Researcher: The target is a CBS domain-containing protein from Actinomycetota, or possibly one domain of it: MAKSVQEAMTSNPSSIEASQTVADAARMMRDEDVGMTPVVEGGRLVGAVTDRDIAIRVVAEGRDPKSTSVREIASTDLVTLDPQQDLDEAVRLMSQHQVRRLPVVEEDGRLVGVVAQADVAREGDDNETGEMVQDISQ

The starting binder is an antibody Fv: VH: QVQLQQSGPRLVRPSQTLSLTCAISGDSITDPRVKWNWIRQSPSRGLEWLGYTAYTSFWRNDYAVSVKSRITVNPDTSRNQFTLQLNSVTPEDTALYYCARSEGFFPFAYWGQGTLVTVSS VL: QSALTQPASVSGSPGQSITISCTGTSSNIGYTKIVSWYQQHPDKAPKVLLYYVDERPSGVSSRFSGSKSGNTASLTISGLQAEDQADYHCSSFIVNTRDVFGGGTKLTVL

Predicted starting complex, target first:
């Protein structure tokens, strides 16, 4: 039985409002140790911003992160997951879109979680732990 | 000043491929802030977004469901331009075609001059 | 069928104010402030009038204003002038939904 997105996701993830600054997003990334921050309007997902977005679209362009809003550089064409999807599909989408985190939204757009590459690896580590026990006994 | 200049044939036969080009000046097709779009307009459907190409660290494309099986948008970095290819056209693809530049949450602020493409025998 | 509903036409006399509506759903206009308005004169490409509901680009007259309530966005043109005669399009952009446009509204200045 494949694990669901809800089973593997980080619930109640940190997010940033579209009107907040790039500096705010960067601090959140630092404080949460993440490379991506969901962008919301009133708790509903409208986009995402990554540390690579900041490096390429702000720093490389000489823009001031304290006066640049997140809505100026964030992406609005996100790939999202719903809580009931199979985790295998999340892995496939991460590979296909070359992202390490995917937001999880309810049907009404409310942000409820994030699945990260580490969450996938933890599920794989559980399988590898079981395989190591089997290998030792074999 | 960003300017978009369109070119391509204005008459296409049914079942053939519609091909249009949009040349970019005043900006780079690899500008990481922006998407390079195609939009068409007809009296019956109004404005209709078709798809885009964009570059951040790799090329990304997305297409409208209505044309997804027939459309390709290709960048050409050496010429700083991008193309629309729409396969297997029918008279319903007769429209005024625009290329357009968008950025983040901002609307389509820069448009090409438009190319009226007629699909008929 | 356009995802956003606009009246097909509106009219007004010079000096009057008119309002053009754009009705969507809780999944687009009711969901987000990423809502824009375009003016299109005959044989011209659309021009941005408003974005993010009510923000005006540089060079757009303050006679153009926008608002949003529930699932409906509105464009108001005050002090109507002859050159305002054009087509007006609304659009919305939302996660997992491509740019969607209203059907357009033809404004006639009487």
């Amino acid at each position: 039985m494949a694990k669901s997105v809800q089973e593997a996701m980080t619930s109640n993830p940190s997010s940033i409002e579209a009107s907040q600054t790039v500096a705010d997003a960067a601090r959140m990334m630092r404080d949460e140790d993440v490379g991506m921050t969901p962008v919301v309007e009133g708790g509903r997902l409208v986009g995402a911003v990554t540390d690579r977005d900041i490096a390429i679209r702000v720093v490389a362009e000489g823009r001031d992160p304290k006066s640049t809003s997140v809505r100026e550089i964030a992406s609005t064409d996100l790939v999202t997951l719903d809580p009931q999807q199979d985790l295998d599909e999340a892995v496939r989408l991460m590979s296909q879109h070359q992202v390490r985190r995917l937001p999880v939204v309810e049907e009404d757009g409310r942000l409820v979680g994030v699945v990260a590459q580490a969450d996938v690896a933890r599920e794989g580590d559980d399988n590898e732990t079981g395989e190591m026990v089997q290998d030792i006994s074999q | 000043q960003v300017q978009l200049q369109q070119s391509g044939p204005r008459l296409v036969r049914p079942s053939q491929t519609l091909s249009l080009t949009c040349a970019i000046s005043g900006d780079s097709i690899t500008d990481p802030r922006v998407k390079w779009n195609w939009i068409r307009q007809s009296p019956s459907r109004g404005l209709e977004w078709l798809g885009y190409t964009a570059y951040t660290s790799f090329w990304r494309n997305d297409y409208a469901v209505s044309v997804k099986s027939r459309i390709t948008v290709n960048p050409d970095t050496s010429r700083n331009q991008f193309t629309l290819q729409l396969n297997s056209v029918t008279p319903e693809d007769t429209a005024l075609y625009y290329c357009a530049r968008s950025e983040g949450f901002f609307p389509f602020a820069y448009w090409g001059q438009g190319t009226l493409v007629t699909v008929s025998s | 069928q356009s995802a956003l509903t606009q009246p097909a036409s509106v009219s007004g006399s010079p000096g009057q104010s008119i309002t053009i509506s754009c009705t969507g759903t809780s999944s687009n206009i009711g969901y987000t402030k990423i809502v824009s308005w375009y003016q299109q004169h005959p044989d011209k490409a659309p021009k941005v009038l408003l974005y993010y509901v009510d923000e005006r680009p540089s060079g757009v007259s303050s006679r153009f204003s926008g608002s949003k309530s529930g699932n409906t966005a509105s464009l108001t043109i005050s002090g109507l002038q002859a050159e305002d005669q054009a087509d007006y399009h609304c659009s919305s952009f939302i996660v997992n939904t491509r740019d969607v446009f209203g059907g357009g509204t033809k404004l006639t200045v009487l």

Where does it sit?

Modeller: On a site of loops, strands and helices. The heavy chain meets target R57, R71, E72 and the loop carrying T76 and D77, while the light chain covers the strands around target E41, R44 and L45. All structures and outcomes here are computed predictions, not laboratory measurements. Numbering is sequential along each chain, not by an antibody scheme. Binder residues are marked heavy or light, and all others are the target's.

Researcher: The first round is heavy G104I, in CDR-H3. What happens?

Modeller: Predicted binding is far weaker. The glycine grazes A74 and T76, and with isoleucine the Fv has no reliable placement. A branched side chain probably lacks room there.

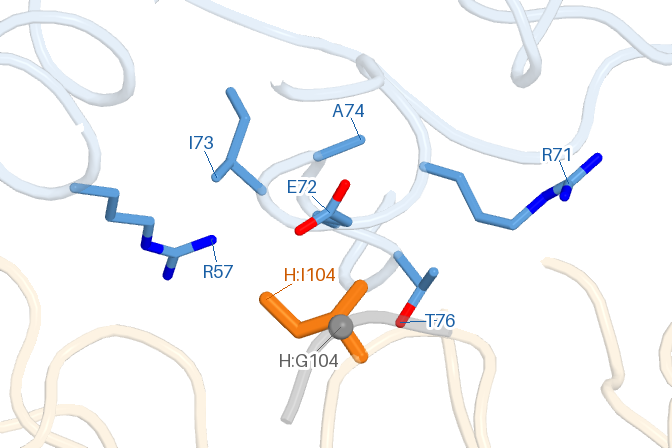
Heavy G104I near target A74 and T76, with the old side chain gray, the new one orange and target residues blue. Throughout, dashed lines are the polar contacts of just the one model drawn; the text counts only contacts that most of the models share.

Researcher: And heavy F106R, in the same loop?

Modeller: Predicted binding is essentially unchanged. The phenylalanine rests against E72, whereas arginine finds no lasting partner, and heavy F58 also leaves Q98. Those contacts seem dispensable here. The parent sequence, meaning the best design so far, stays as it is.

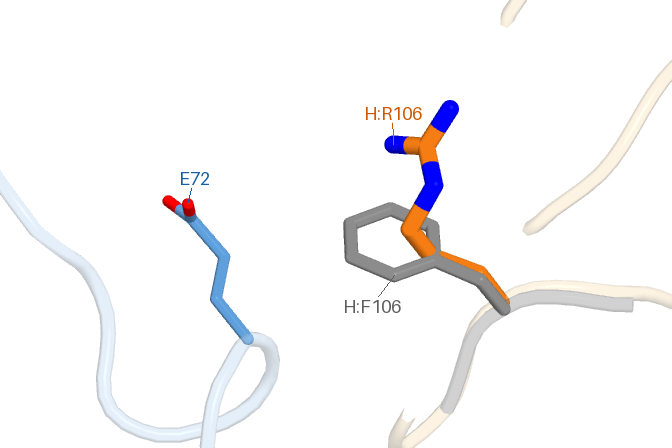
Heavy F106R beside target E72.

Researcher: What about light Y52R, in CDR-L2?

Modeller: It is predicted to impair binding severely. The tyrosine hydrogen-bonds to E41 and lies against R71, while the variant has no dependable pose. Arginine might suit the acidic E41, but it plausibly puts a repelling charge where the ring meets R71.

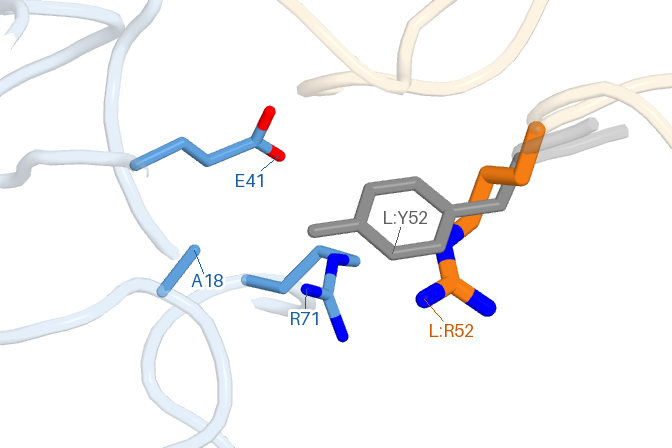
Light Y52R with target A18, E41 and R71.

Researcher: How does heavy T56R fare, in CDR-H2?

Modeller: The modelled interface improves greatly. Threonine only brushes R52, but the longer arginine forms a salt bridge with D77. That pairing apparently outweighs both the nearby positive charge of R57 and the loss of heavy Y52's hydrogen bond to D77. The edit enters the parent sequence.

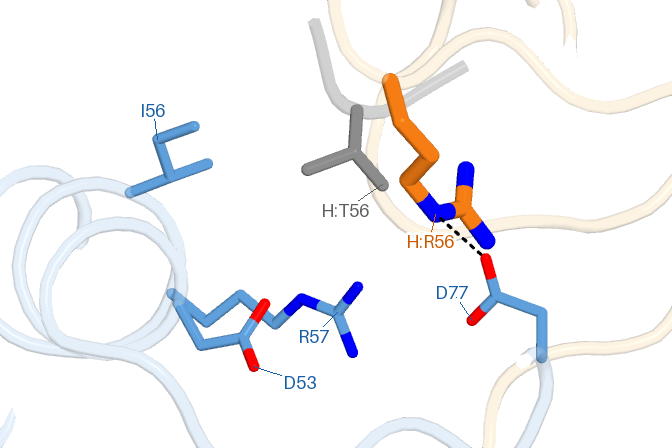
Heavy T56R among target D53, I56, R57 and D77.

Researcher: What does light K33N do in CDR-L1?

Modeller: Predicted binding holds level, so the edit is not kept. Lysine's packing against E41 goes, but the hydrogen bond to E41 remains. It comes from the binder's backbone, which asparagine supplies equally well.

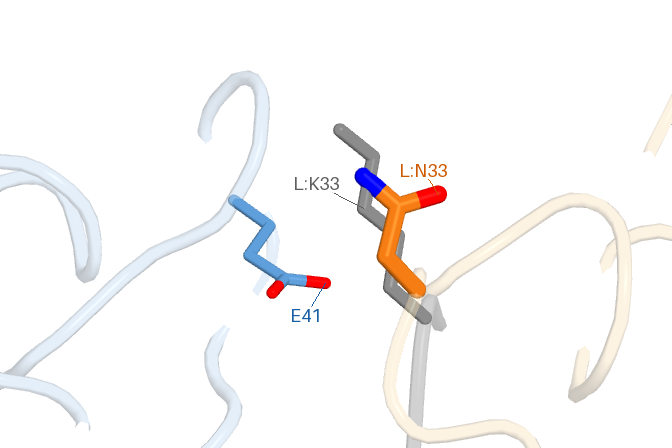
Light K33N next to target E41.

Researcher: And heavy P32D, in CDR-H1?

Modeller: There is little change in predicted binding. Proline's backbone hydrogen bond to R57 gives way to salt bridges with R52 and R57. Heavy R56 is no longer close to the like-charged R57, but heavy R33 now is, which may offset the gain. The parent sequence keeps proline.

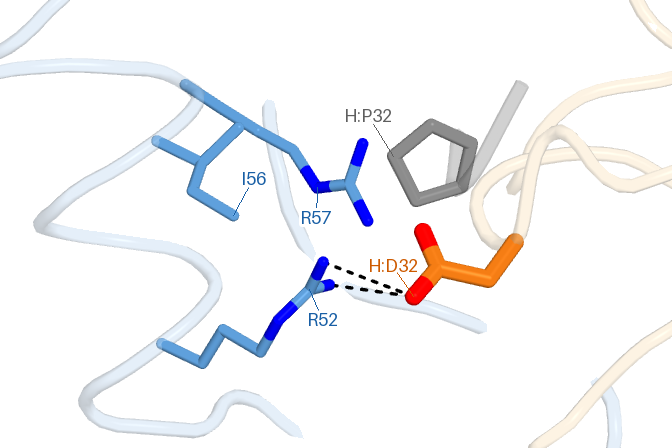
Heavy P32D with target R52, I56 and R57.

Researcher: This round combines heavy F58M, heavy F105I, light Y31F and the framework edit light Y51R. What results?

Modeller: The modelled interface deteriorates sharply, leaving no trustworthy pose. In the parent sequence, heavy F105 nestles among A18, V46, R71, A74 and T76, and heavy F58 lies against H97 and Q98. Light Y31 contacts R44 and G109 and hydrogen-bonds to the L45 backbone, while light Y51 skims R71. Losing aromatic packing or a hydroxyl could matter, as could added charge near R71, but no edit can be singled out.

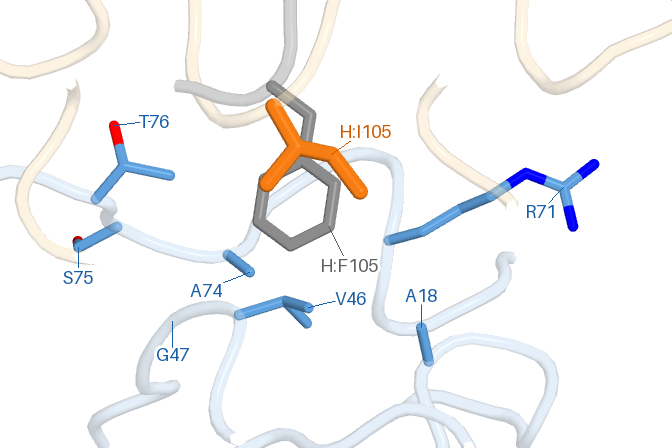
Heavy F105I amid target A18, V46, R71, A74 and T76.

Researcher: What about heavy A54I, in CDR-H2?

Modeller: It is predicted to strengthen binding, and it is carried forward. Alanine makes no consistent contact, whereas isoleucine reaches D77. Heavy K35 also gains packing against T76, and heavy R56 a hydrogen bond to S75. The added bulk probably fills a gap beside this target loop.

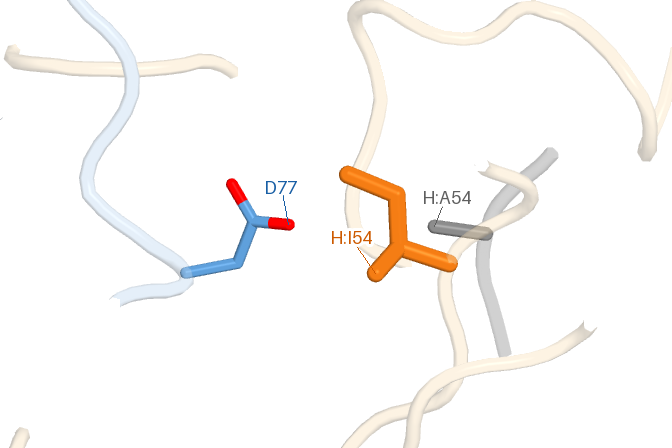
Heavy A54I beside target D77.

Researcher: How about heavy R33Q and heavy Y52H, with light F93T and light N96Y in CDR-L3?

Modeller: Predicted binding is weaker. The new light Y96 lies across L45, V46, L78 and T80, but heavy Q33 lacks the arginine's salt bridge to E61. The smaller heavy H52 and light T93 let go of D77 and T76, respectively, and heavy K35 stops packing against both. A looser hold on that loop may be the cost, though the edits are not separated.

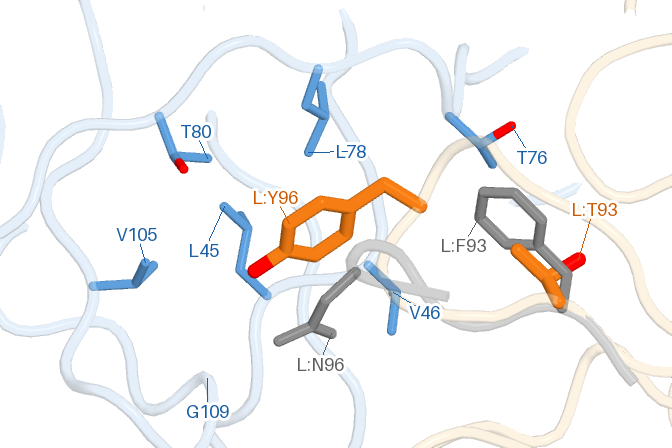
Light N96Y and light F93T near target L45, V46, T76, L78 and T80, with the old binder laid onto the new pose.

Researcher: And heavy F58I with light Y31G, light K33D and light I34F?

Modeller: Together they are predicted to weaken binding. Light G31 gives up the tyrosine's packing and its hydrogen bond to the L45 backbone. Light D33 puts a negative charge beside E41, which loses its hydrogen bond with light Y52. Heavy I58 keeps H97 but not Q98. Light F34 adds contacts with A18, E41, V46 and R71, but this round cannot assign each edit its share.

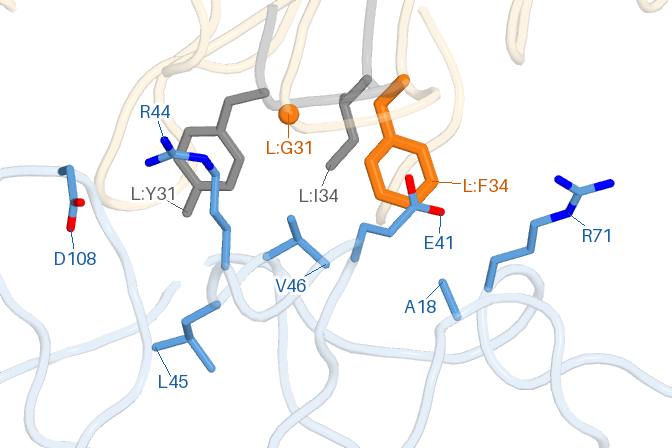
Light Y31G and light I34F with target A18, E41, R44, L45, V46 and R71.

Researcher: What does light I34F do alone?

Modeller: The modelled interface deteriorates. This CDR-L1 isoleucine scarcely reaches E41 and V46, while the ring presses against both, plus A18 and R71. However, light Y31 loses its hydrogen bond to L45, and light K33 its packing against E41. The ring seems to gain contact by unsettling its neighbours.

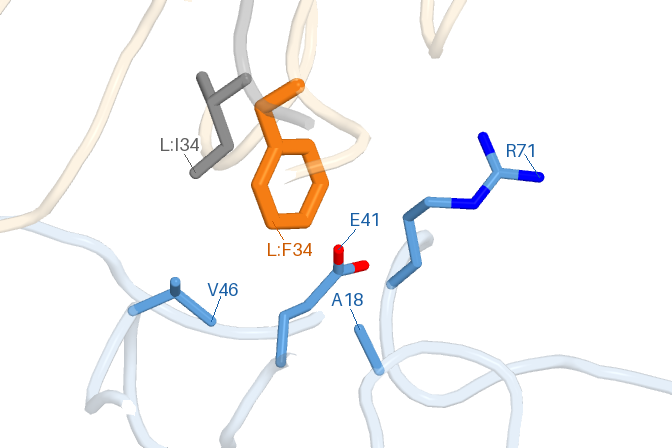
Light I34F among target A18, E41, V46 and R71.

Researcher: What happens with heavy G104Y?

Modeller: It is predicted to weaken binding drastically. In the current parent sequence, the glycine's backbone hydrogen-bonds to T76. Tyrosine yields no credible pose, consistent with too little space for a ring.

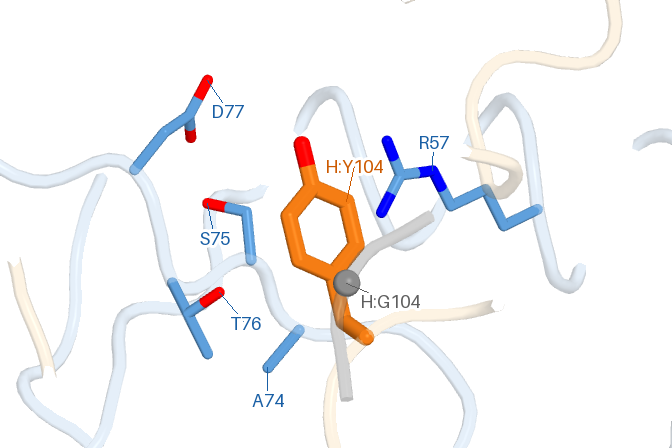
Heavy G104Y near target R57, A74, S75, T76 and D77.

Researcher: And heavy K35H, in CDR-H1?

Modeller: Predicted binding is much weaker. Lysine hydrogen-bonds to T76 and lies along T76 and D77, which histidine hardly reaches. D77 also loses its packing with heavy Y52 and heavy I54 and its salt bridge with heavy R56. The long, positive lysine probably helps organize this whole cluster.

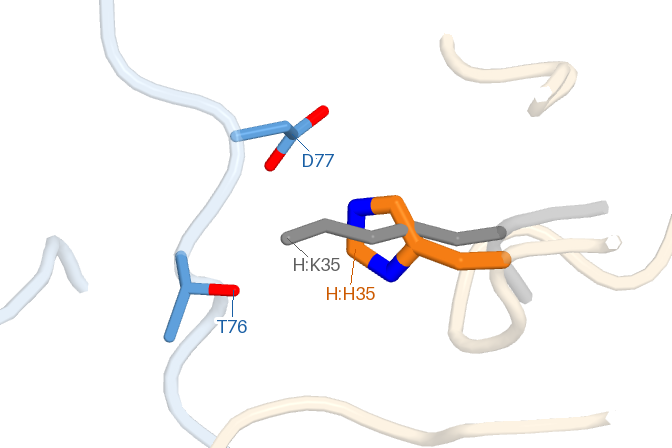
Heavy K35H beside target T76 and D77.

Researcher: What about heavy Y52W, heavy R56H, light F93G and light N96K together?

Modeller: The set is predicted to impair binding greatly. Heavy W52 still meets D77, and light K96 settles against V105. But heavy H56 replaces the D77 salt bridge with a hydrogen bond and packing, light G93 has no ring to offer T76, and heavy G104 loses its hydrogen bond there. A weakened grip on this loop is a likely cause, without implicating any one edit.

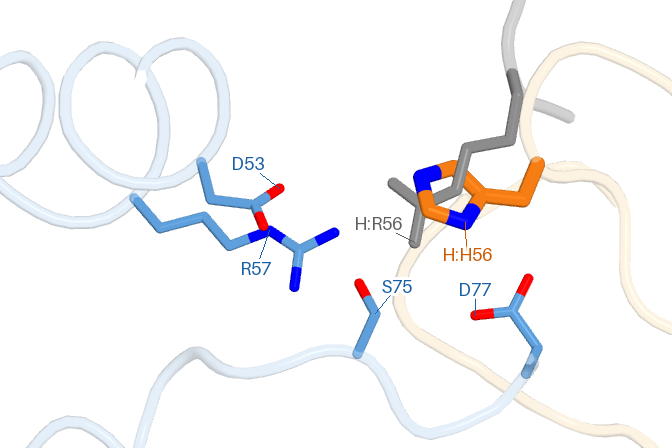
Heavy R56H with target D53, R57, S75 and D77.

Researcher: How does heavy G104A fare?

Modeller: The modelled interface deteriorates markedly. Alanine touches S75 and T76, but the backbone hydrogen bond to T76 disappears, and heavy K35 and heavy I54 lose packing on that loop. Alongside isoleucine and tyrosine, this suggests that even a methyl group is too large, or that the backbone needs a shape only glycine readily adopts.

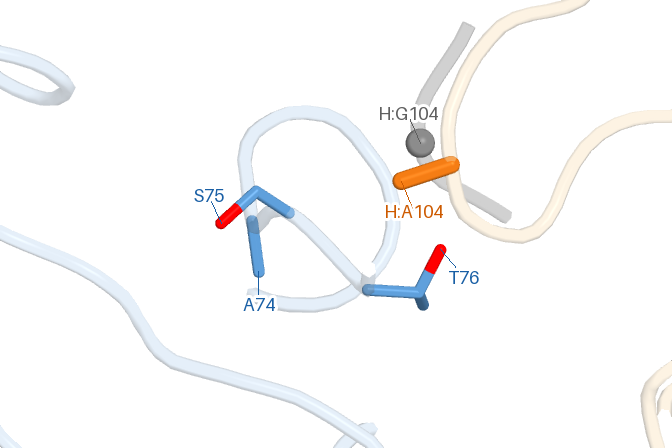
Heavy G104A next to target A74, S75 and T76.

Researcher: And heavy P32D with light K33N, light I94T and light T97R?

Modeller: Predicted binding is stronger, and all four edits are kept. In CDR-L3, light R97 lies against L78 and T80 and hydrogen-bonds to T80, where threonine has no stable contact. Heavy D32 forms a salt bridge with R52, light N33 retains the backbone bond to E41, and light position 94 has no lasting contact either way. Light F93 and light V95 gain packing with V46 and D108, respectively, while heavy K35 and heavy R60 lose some. Heavy P32D and light K33N are each neutral in an earlier parent sequence, so light R97 is a plausible contributor, but no variant isolates it.

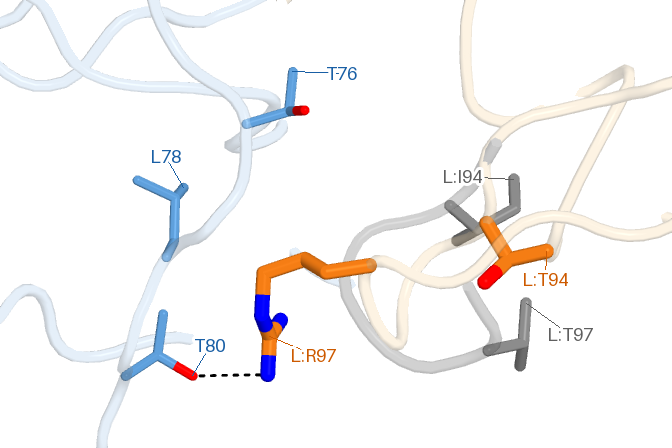
Light T97R and light I94T near target T76, L78 and T80, with the old binder laid onto the new pose.

Researcher: Which design comes out best overall?

Modeller: That one, with far stronger predicted binding than the start. It carries heavy P32D, heavy A54I, heavy T56R, light K33N, light I94T and light T97R: VH: QVQLQQSGPRLVRPSQTLSLTCAISGDSITDDRVKWNWIRQSPSRGLEWLGYTIYRSFWRNDYAVSVKSRITVNPDTSRNQFTLQLNSVTPEDTALYYCARSEGFFPFAYWGQGTLVTVSS VL: QSALTQPASVSGSPGQSITISCTGTSSNIGYTNIVSWYQQHPDKAPKVLLYYVDERPSGVSSRFSGSKSGNTASLTISGLQAEDQADYHCSSFTVNRRDVFGGGTKLTVL

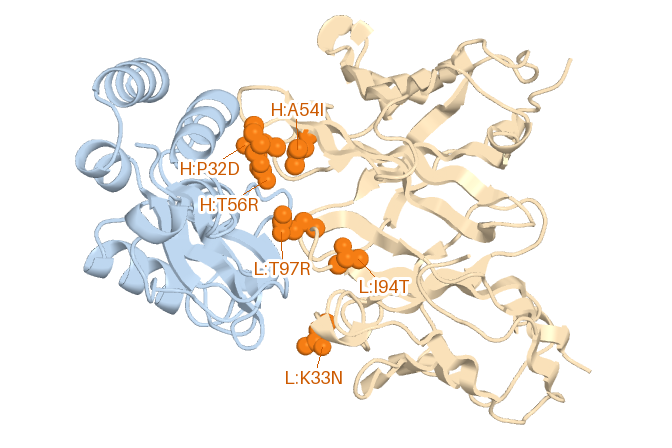
The final complex, with the target pale blue, the binder pale orange and side chains that differ from the start as orange spheres.

Researcher: What does this target want from a binder?

Modeller: The predictions favor a close fit around T76 and D77: long, positive side chains at heavy K35 and heavy R56, branched bulk at heavy I54, and no side chain at heavy G104. They also favor tyrosine over arginine at light position 52, facing E41 and R71. Combined edits give less direct support for the aromatics at heavy F105, light Y31 and light F93, and for light R97 reaching T80. Heavy positions 32 and 106 and light position 33 tolerate the single edits tried.

They disfavor enlarging heavy G104, swapping heavy K35 for histidine, or putting phenylalanine at light position 34. Added contacts appear to be a poor trade when they disturb the network around E41, T76 and D77.